# Fitting a minibinder to a DUF1877 family protein

How can a small protein cover an oily patch without leaving the polar groups around it short of partners? That is the problem posed by this site on a DUF1877 family protein from Flectobacillus, where phenylalanine, methionine and leucine side chains lie among charged residues and loops with exposed backbone.

The target sequence is: MMVFGVKNSENIVEETDLFEQIETSENEAVDLGKEFMHLAMVLTNDVDPFSQIESIGFKSVLGISGTGEFEVGSYNVVGYLNHLQLQEVTNWLLSLSINSLEDFEQWYEKLDEEVKTTLEEFGTDSEQIYEGSFEPLLSLYQKLVEEEKAALFCLSM

The starting minibinder, 87 residues long, is: PKVEDFDVVRKIKKGKLKSPRSGKEIEYDLVLYKDEDGEYRIGIFFTVEGRPYVLSVPAPSLDPDDIQQAIALVYNVAYTFLYNNFQ

Folding the sequences together gives this model.
């Protein structure tokens, strides 16, 4: 899963320069890797984040689904957050008051036991999720919000 | 197309989704299967307005994280299909 900072748009499907935008987004992208669903389980507190598509936790990782199959270069676009939606997601993430691995671990311990057990079965832990996805994603979002940008959510398959 | 007609490797789950335009609840089966060429795919099977459908994407490997990625993609394919074709 790649998350790209892009110019804010009312209709992202009709944008004609998205390939150029993501190609030049060296400092405005994060790779959540193949483990992006681990972060989605954490932020939704659900072993099946797709039961939580309308939740802000789900939107934080996968965005809001578009109106159709949408390709940009070798990517399939699976979600988008316009600037206002991204600001809402970012404000929610900041409200968790997670500023360190220790803060994240305290918050992680409060998740449902089923969620934590499932993540252990995937071979991951709270430190891997914090350092590999949560912290980089929140850092990207704060920068994008400051720049009045939006976020594009892409899979390569 | 019915699940029984496919070379099923594993039934992943049964679930429900809301059709994006109508809001109607649709039940589905999510399945890992082998296609005619012996390649692995994640398929989503559902019935809408009395017609059965299957939509699928390649599973790059049987690694659990590759399976999760294929699942996320097949859900997006399903929502896109429903948006474009119903209501």
């Amino acid at each position: 899963m790649m998350v790209f900072g892009v110019k804010n748009s009312e209709n992202i499907v009709e944008e004609t320069d998205l390939f150029e935008q993501i190609e030049t987004s060296e400092n405005e992208a994060v790779d959540l890797g193949k483990e992006f669903m681990h972060l989605a389980m954490v932020l939704t507190n659900d072993v099946d984040p797709f039961s939580q598509i309308e939740s802000i936790g789900f939107k934080s990782v996968l965005g809001i689904s578009g109106t159709g199959e949408f390709e940009v270069g070798s990517y399939n676009v699976v979600g988008y957050l316009n600037h206002l939606q991204l600001q809402e997601v970012t404000n929610w993430l900041l409200s968790l008051s997670i500023n360190s691995l220790e803060d994240f671990e305290q918050w992680y311990e409060k998740l449902d036991e089923e969620v934590k057990t499932t993540l252990e079965e995937f071979g991951t832990d709270s430190e891997q999720i914090y350092e590999g996805s949560f912290e980089p994603l929140l850092s990207l979002y704060q920068k994008l919000v400051e720049e009045e940008k939006a976020a594009l959510f892409c899979l390569s398959m | 197309p019915k699940v029984e007609d496919f070379d099923v490797v594993r039934k992943i789950k049964k679930g429900k989704l809301k059709s994006p335009r109508s809001g109607k609840e649709i039940e589905y089966d999510l399945v890992l299967y082998k296609d005619e060429d012996g390649e692995y795919r994640i398929g989503i099977f559902f019935t809408v307005e009395g017609r059965p459908y299957v939509l699928s994407v390649p599973a790059p490997s049987l690694d659990p994280d590759d399976i999760q990625q294929a699942i996320a993609l097949v859900y997006n394919v399903a929502y896109t299909f429903l948006y474009n074709n119903f209501q």

All structures and all shifts in binding described here come from computation, and none has been checked by experiment. Each variant is made from, and compared with, the best design so far, called the reference.

## 1. Lys13→Glu

Lys13, on the binder's first strand, forms a salt bridge with the target's Asp48. What happens when glutamate reverses its charge?

The variant ranks far worse, and the starting design remains the reference. The mutated binder cannot be placed reliably on the target, but the likely cause is that an attraction to Asp48 has become a repulsion.

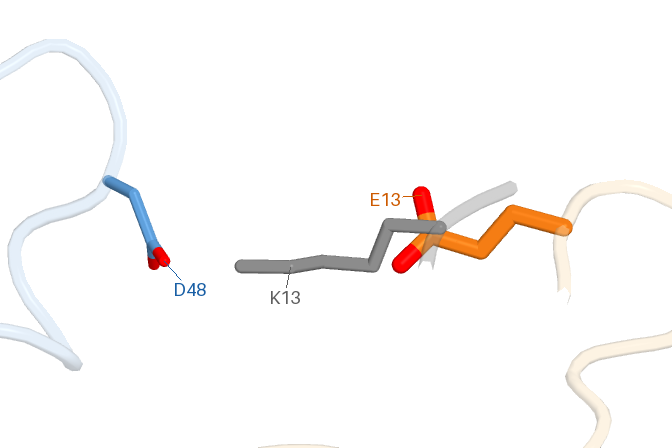
Lys13→Glu is shown with the old side chain in gray, the new one in orange and the target's Asp48 in blue. The close-ups each come from a single predicted structure, whose polar contacts are dashed; the description keeps to bonds found in a majority of the models.

## 2. Gln69→Phe

Gln69, on the binder's helix, lies against the target's Phe36 and Leu155 and hydrogen-bonds to the backbone of its Ser156. How does phenylalanine fare here?

Predicted binding is reduced, and no dependable arrangement of the complex emerges. An aromatic ring suits such neighbors chemically, but it may be too bulky for the space between them.

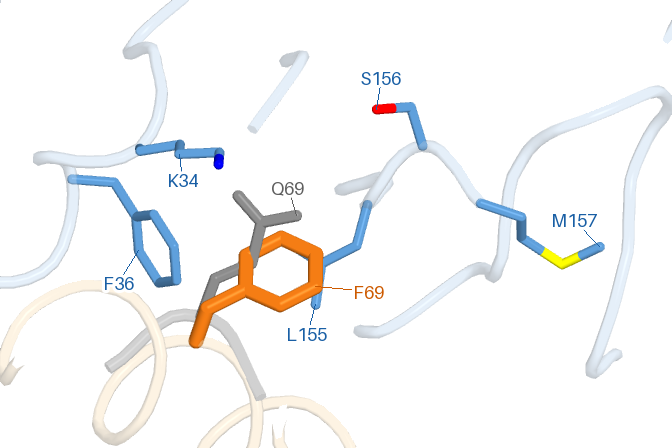
Gln69→Phe is shown with target residues Lys34, Phe36, Leu155, Ser156 and Met157.

## 3. Gln68→Lys

The binder's Gln68 rests on Met37 and Phe122 of the target. What does a lysine do in its place?

This variant is predicted to bind far worse, and its position on the target is uncertain. Both partners are nonpolar, so the probable cost is drawing a full charge away from water where a neutral amide was tolerated.

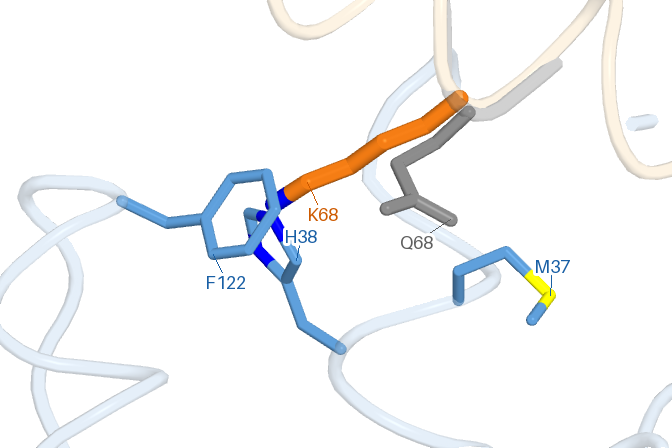
Gln68→Lys, overlaid on the reference pose, appears with target residues Met37, His38 and Phe122.

## 4. Gln69→Leu

Leucine is nonpolar and smaller than phenylalanine. How does it compare with the binder's Gln69, which touches the target's Phe36, Leu155 and Ser156 backbone?

It ranks worse, again without a trustworthy model of the complex, so glutamine stays. Leucine's forked end may also be awkward to accommodate, and hydrophobicity alone seems insufficient at this position.

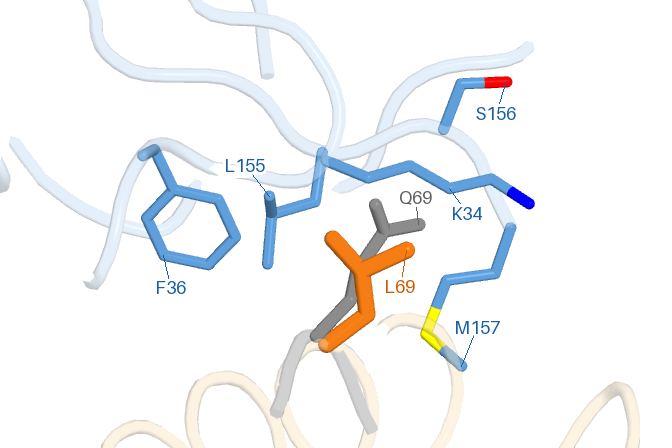
Gln69→Leu is drawn among target residues Lys34, Phe36, Leu155, Ser156 and Met157.

## 5. Tyr75→Glu

Farther along the binder's helix, Tyr75 leans on the target's Phe50. What follows when glutamate replaces it?

The result is a far poorer predicted binder with no well-defined placement. The mutation probably costs twice, removing a broad ring-to-ring contact and setting a carboxylate beside a hydrophobic side chain.

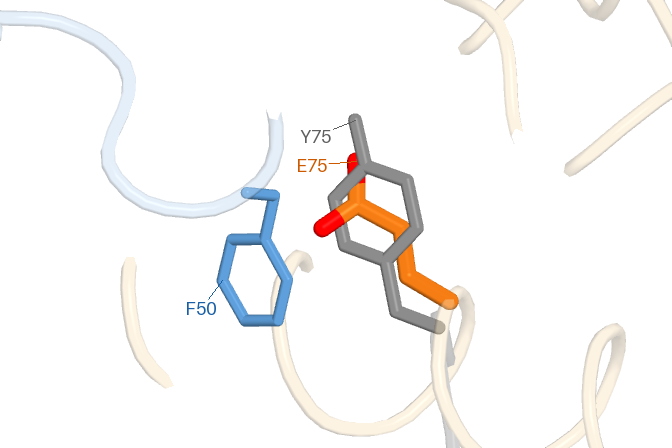
Tyr75→Glu, overlaid on the reference pose, is shown with the target's Phe50.

## 6. Gln69→Ala

Alanine trims the binder's Gln69 to a methyl group. Given glutamine's packing against the target's Phe36 and Leu155 and its hydrogen bond to Ser156, what is the effect?

The variant ranks better and becomes the reference. Ala69 still touches Leu155, and the binder's Asn76 gains a hydrogen bond to the backbone of target Thr67. Some contacts disappear: binder Pro64 leaves target Phe122, binder Ala72 leaves target Phe36, and binder Asp65 loses its hydrogen bond to target His38.

Taken with the phenylalanine and leucine results, this suggests that a small residue at position 69 lets the helix settle more favorably.

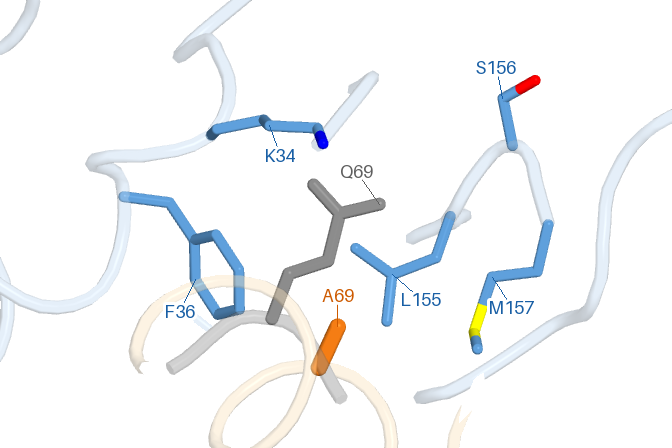
Gln69→Ala appears with target residues Lys34, Phe36, Leu155, Ser156 and Met157.

## 7. Asp65→Tyr

Near the start of the binder's helix, Asp65 touches the target's Lys34 and sits close to its likewise negative Glu35. What does tyrosine change?

The modelled interface improves, and Tyr65 joins Ala69 in the reference. The tyrosine contacts the target's Lys34, Glu35, His38 and Phe122, although the binder's Asp66 loses its salt bridge to Lys34. Wider packing and relief of charge repulsion may both contribute.

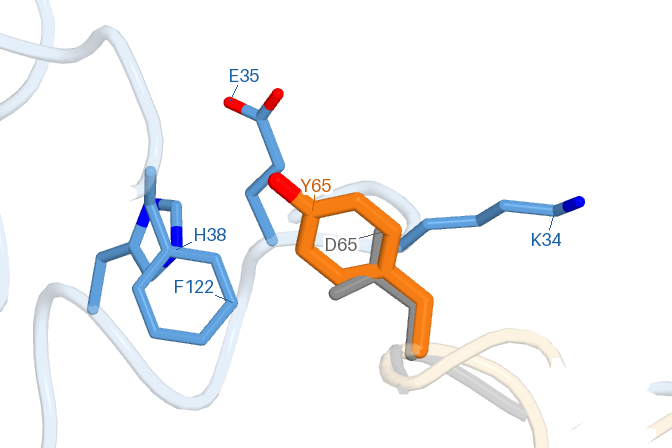
Asp65→Tyr is shown with target residues Lys34, Glu35, His38 and Phe122.

## 8. Val77→Arg

The binder's helical Val77 only grazes Glu69, in a loop of the target. How does a long, positive arginine perform?

It is predicted to bind worse and is dropped. Arg77 does lie along Glu69 and form a salt bridge with it, but the binder's Asn76 loses its hydrogen bonds to the backbone and side chain of target Thr67. The new ion pair apparently fails to repay that disturbance.

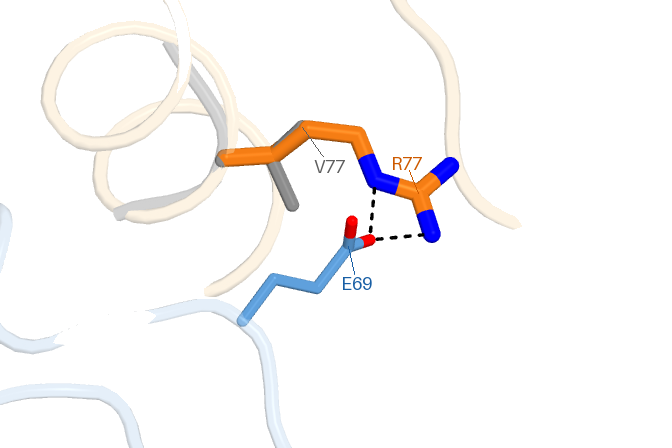
Val77→Arg is drawn beside the target's Glu69.

## 9. Arg51→Glu

Arg51, on the binder's fourth strand, has no lasting contact with the target. Does switching it to glutamate matter?

Predicted binding is essentially unchanged, and the reference keeps arginine. Glu51 finds no partner on the target either, which probably explains why this charge reversal is tolerated.

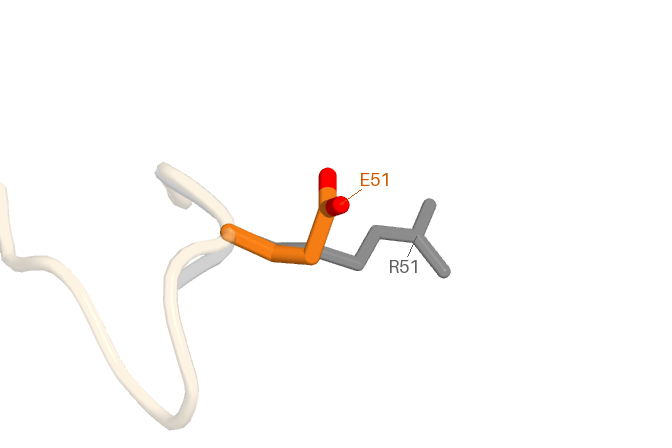
Arg51→Glu is shown with no target residue near enough to draw.

## 10. Ala72→Ile

In the middle of the binder's helix, Ala72 meets the target's Phe50. What comes of enlarging it to isoleucine?

The modelled interface deteriorates sharply. Ile72 reaches the target's Phe36, Phe50, Leu62, Val78 and Leu155. Binder Ala69 and Thr80 gain contacts with target Met157 and Gly66, respectively, and binder Asn76 hydrogen-bonds to the backbone of target Gly68.

However, binder Tyr65 parts from target His38 and Phe122, and binder Tyr79 from target Ile53. Extra bulk in the middle may shift the helix at the expense of packing toward both ends.

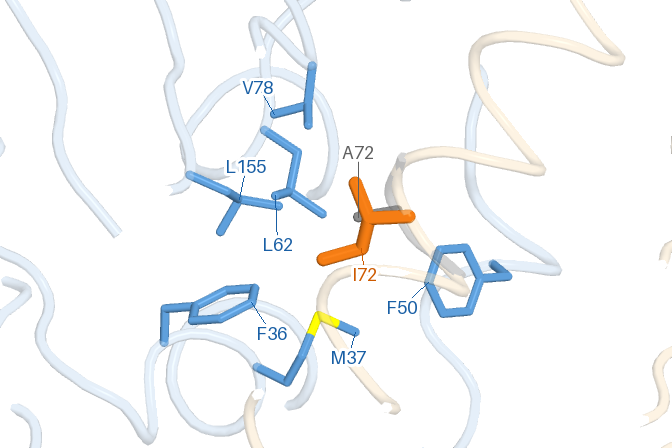
Ala72→Ile appears among target residues Phe36, Met37, Phe50, Leu62, Val78 and Leu155.

## 11. Asn76→Leu

The binder's Asn76 hydrogen-bonds to the target backbone at Gly66, Thr67 and Val77 and to the Thr67 side chain, while resting against target Thr67 and Val78. What if leucine, of similar size, takes over?

This variant ranks far worse and yields no reliable bound structure. Leucine's side chain cannot form hydrogen bonds, so it would probably cover those polar groups while leaving them unsatisfied.

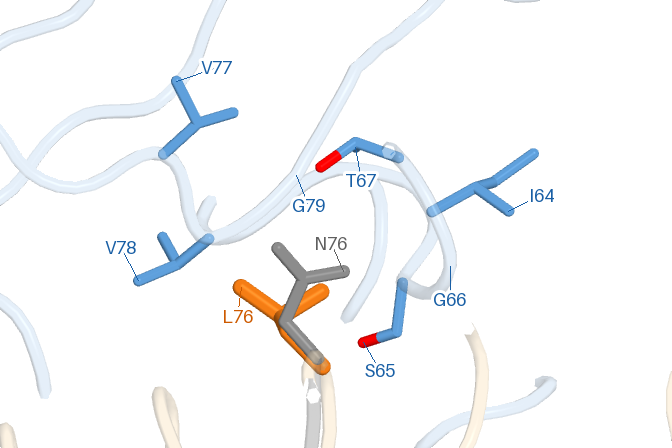
Asn76→Leu, overlaid on the reference pose, is shown with target residues including Gly66, Thr67, Val77 and Val78.

## 12. Ala72→Gly

Glycine removes the methyl group with which the binder's Ala72 touches the target's Phe50. How does the design respond?

Predicted binding is greatly reduced, and the binder's placement becomes unclear. Glycine probably leaves a gap and may loosen the helix. With isoleucine also disfavored, the position seems to have a narrow size tolerance, and alanine stays.

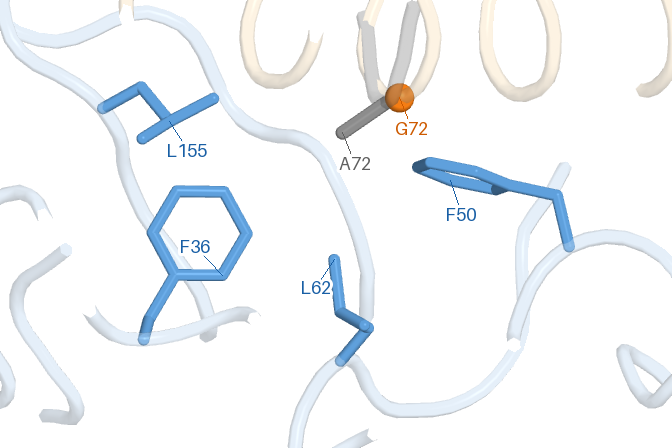
Ala72→Gly, overlaid on the reference pose, appears with target residues Phe36, Phe50, Leu62 and Leu155.

## 13. Tyr33→Phe

Tyr33, on the binder's second strand, makes no consistent contact with the target. What does removing its hydroxyl group do?

The variant ranks about the same and is not carried forward. Phe33 also stays out of the interface, so the hydroxyl appears to matter little to predicted binding.

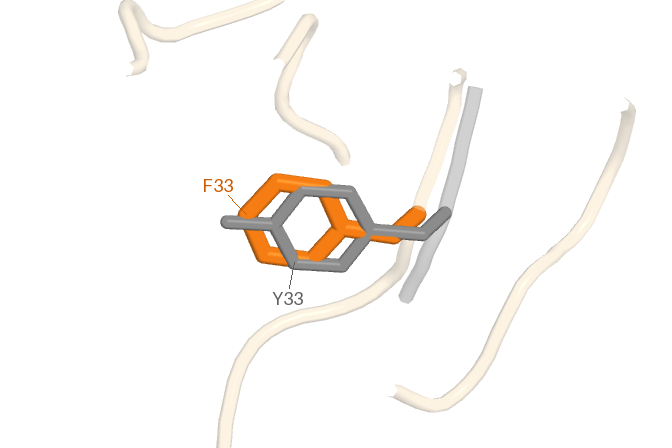
Tyr33→Phe is shown without target residues, as none lies close enough.

## 14. Asp66→Glu

Since losing its salt bridge to the target's Lys34, Asp66 on the binder's helix has had no regular partner. Does the longer glutamate make a difference?

Predicted binding stays about level, and the reference is unaltered. Glu66 forms no persistent contact either, so the extra reach seems to go unused.

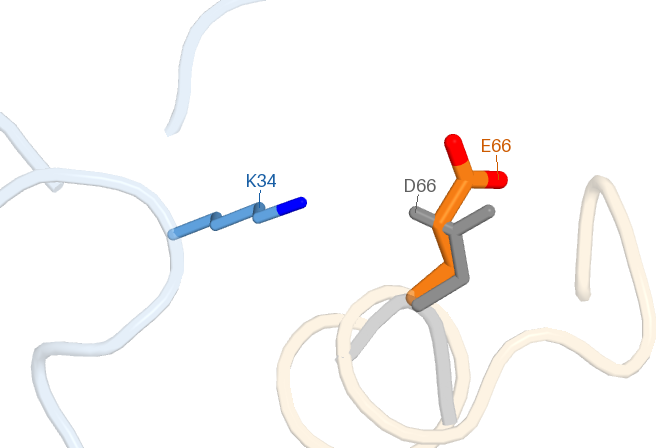
Asp66→Glu is drawn with the target's Lys34.

## 15. Gly15→Asp

Gly15, on the binder's first strand, has no stable contact with the target. What happens when it becomes aspartate?

The variant is a better predicted binder and becomes the reference. Asp15 merely brushes the target's Ser51, so the contacts do not explain the gain.

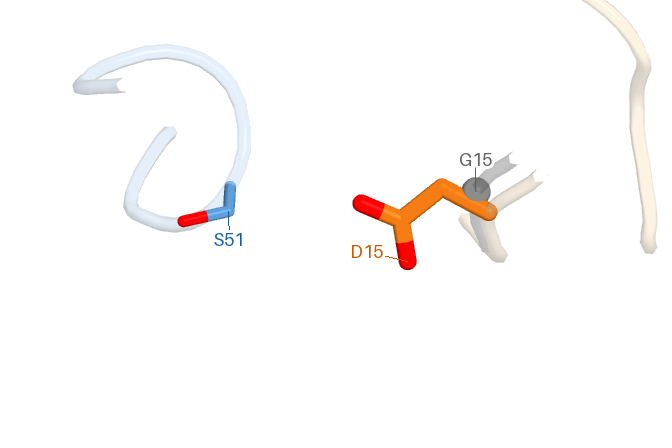
Gly15→Asp is shown beside the target's Ser51.

## Which design ranks best overall?

The best design combines Gln69→Ala, Asp65→Tyr and Gly15→Asp. It ranks far better than the starting design, and its interface is modelled with confidence.

Its sequence is: PKVEDFDVVRKIKKDKLKSPRSGKEIEYDLVLYKDEDGEYRIGIFFTVEGRPYVLSVPAPSLDPYDIQAAIALVYNVAYTFLYNNFQ

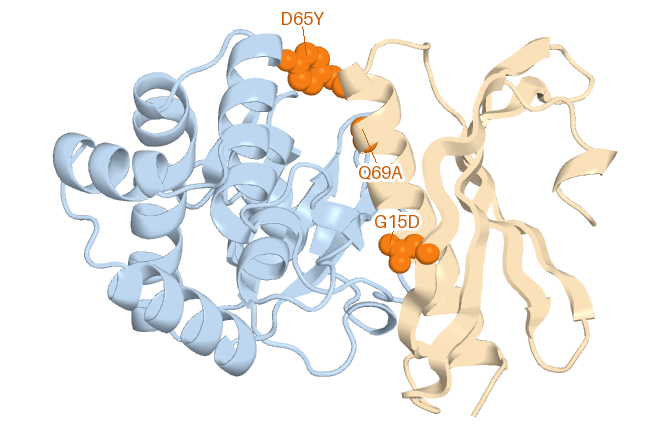
The final complex shows the target in pale blue and the binder in pale orange, with side chains that differ from the start as orange spheres.

## What does this target want from a binder?

The predictions favor a closely seated helix with alanine at binder positions 69 and 72, facing the target's Leu155, Phe50 and Val78. Larger residues flank them: binder Tyr65 against target Lys34, Glu35 and His38, neutral Gln68 against target Met37, and aromatic Tyr75 against target Phe50 and Ile53. The binder's Leu73, Tyr79 and Thr80 extend this surface, though no variant tests them.

Among polar groups, the predictions favor binder Asn76, whose amide bonds to the target backbone around Thr67, and a positive residue at binder position 13, opposite target Asp48. Aspartate is preferred to glycine at binder position 15, for unclear reasons, while the mutations at 33, 51 and 66 make little difference.

The predictions disfavor bulky hydrophobic residues at binder positions 69 and 72, glycine at 72, lysine at 68, and negative charge at 13 or 75. They also argue against disturbing the hydrogen bonds of the binder's Asn76, even in exchange for a new salt bridge.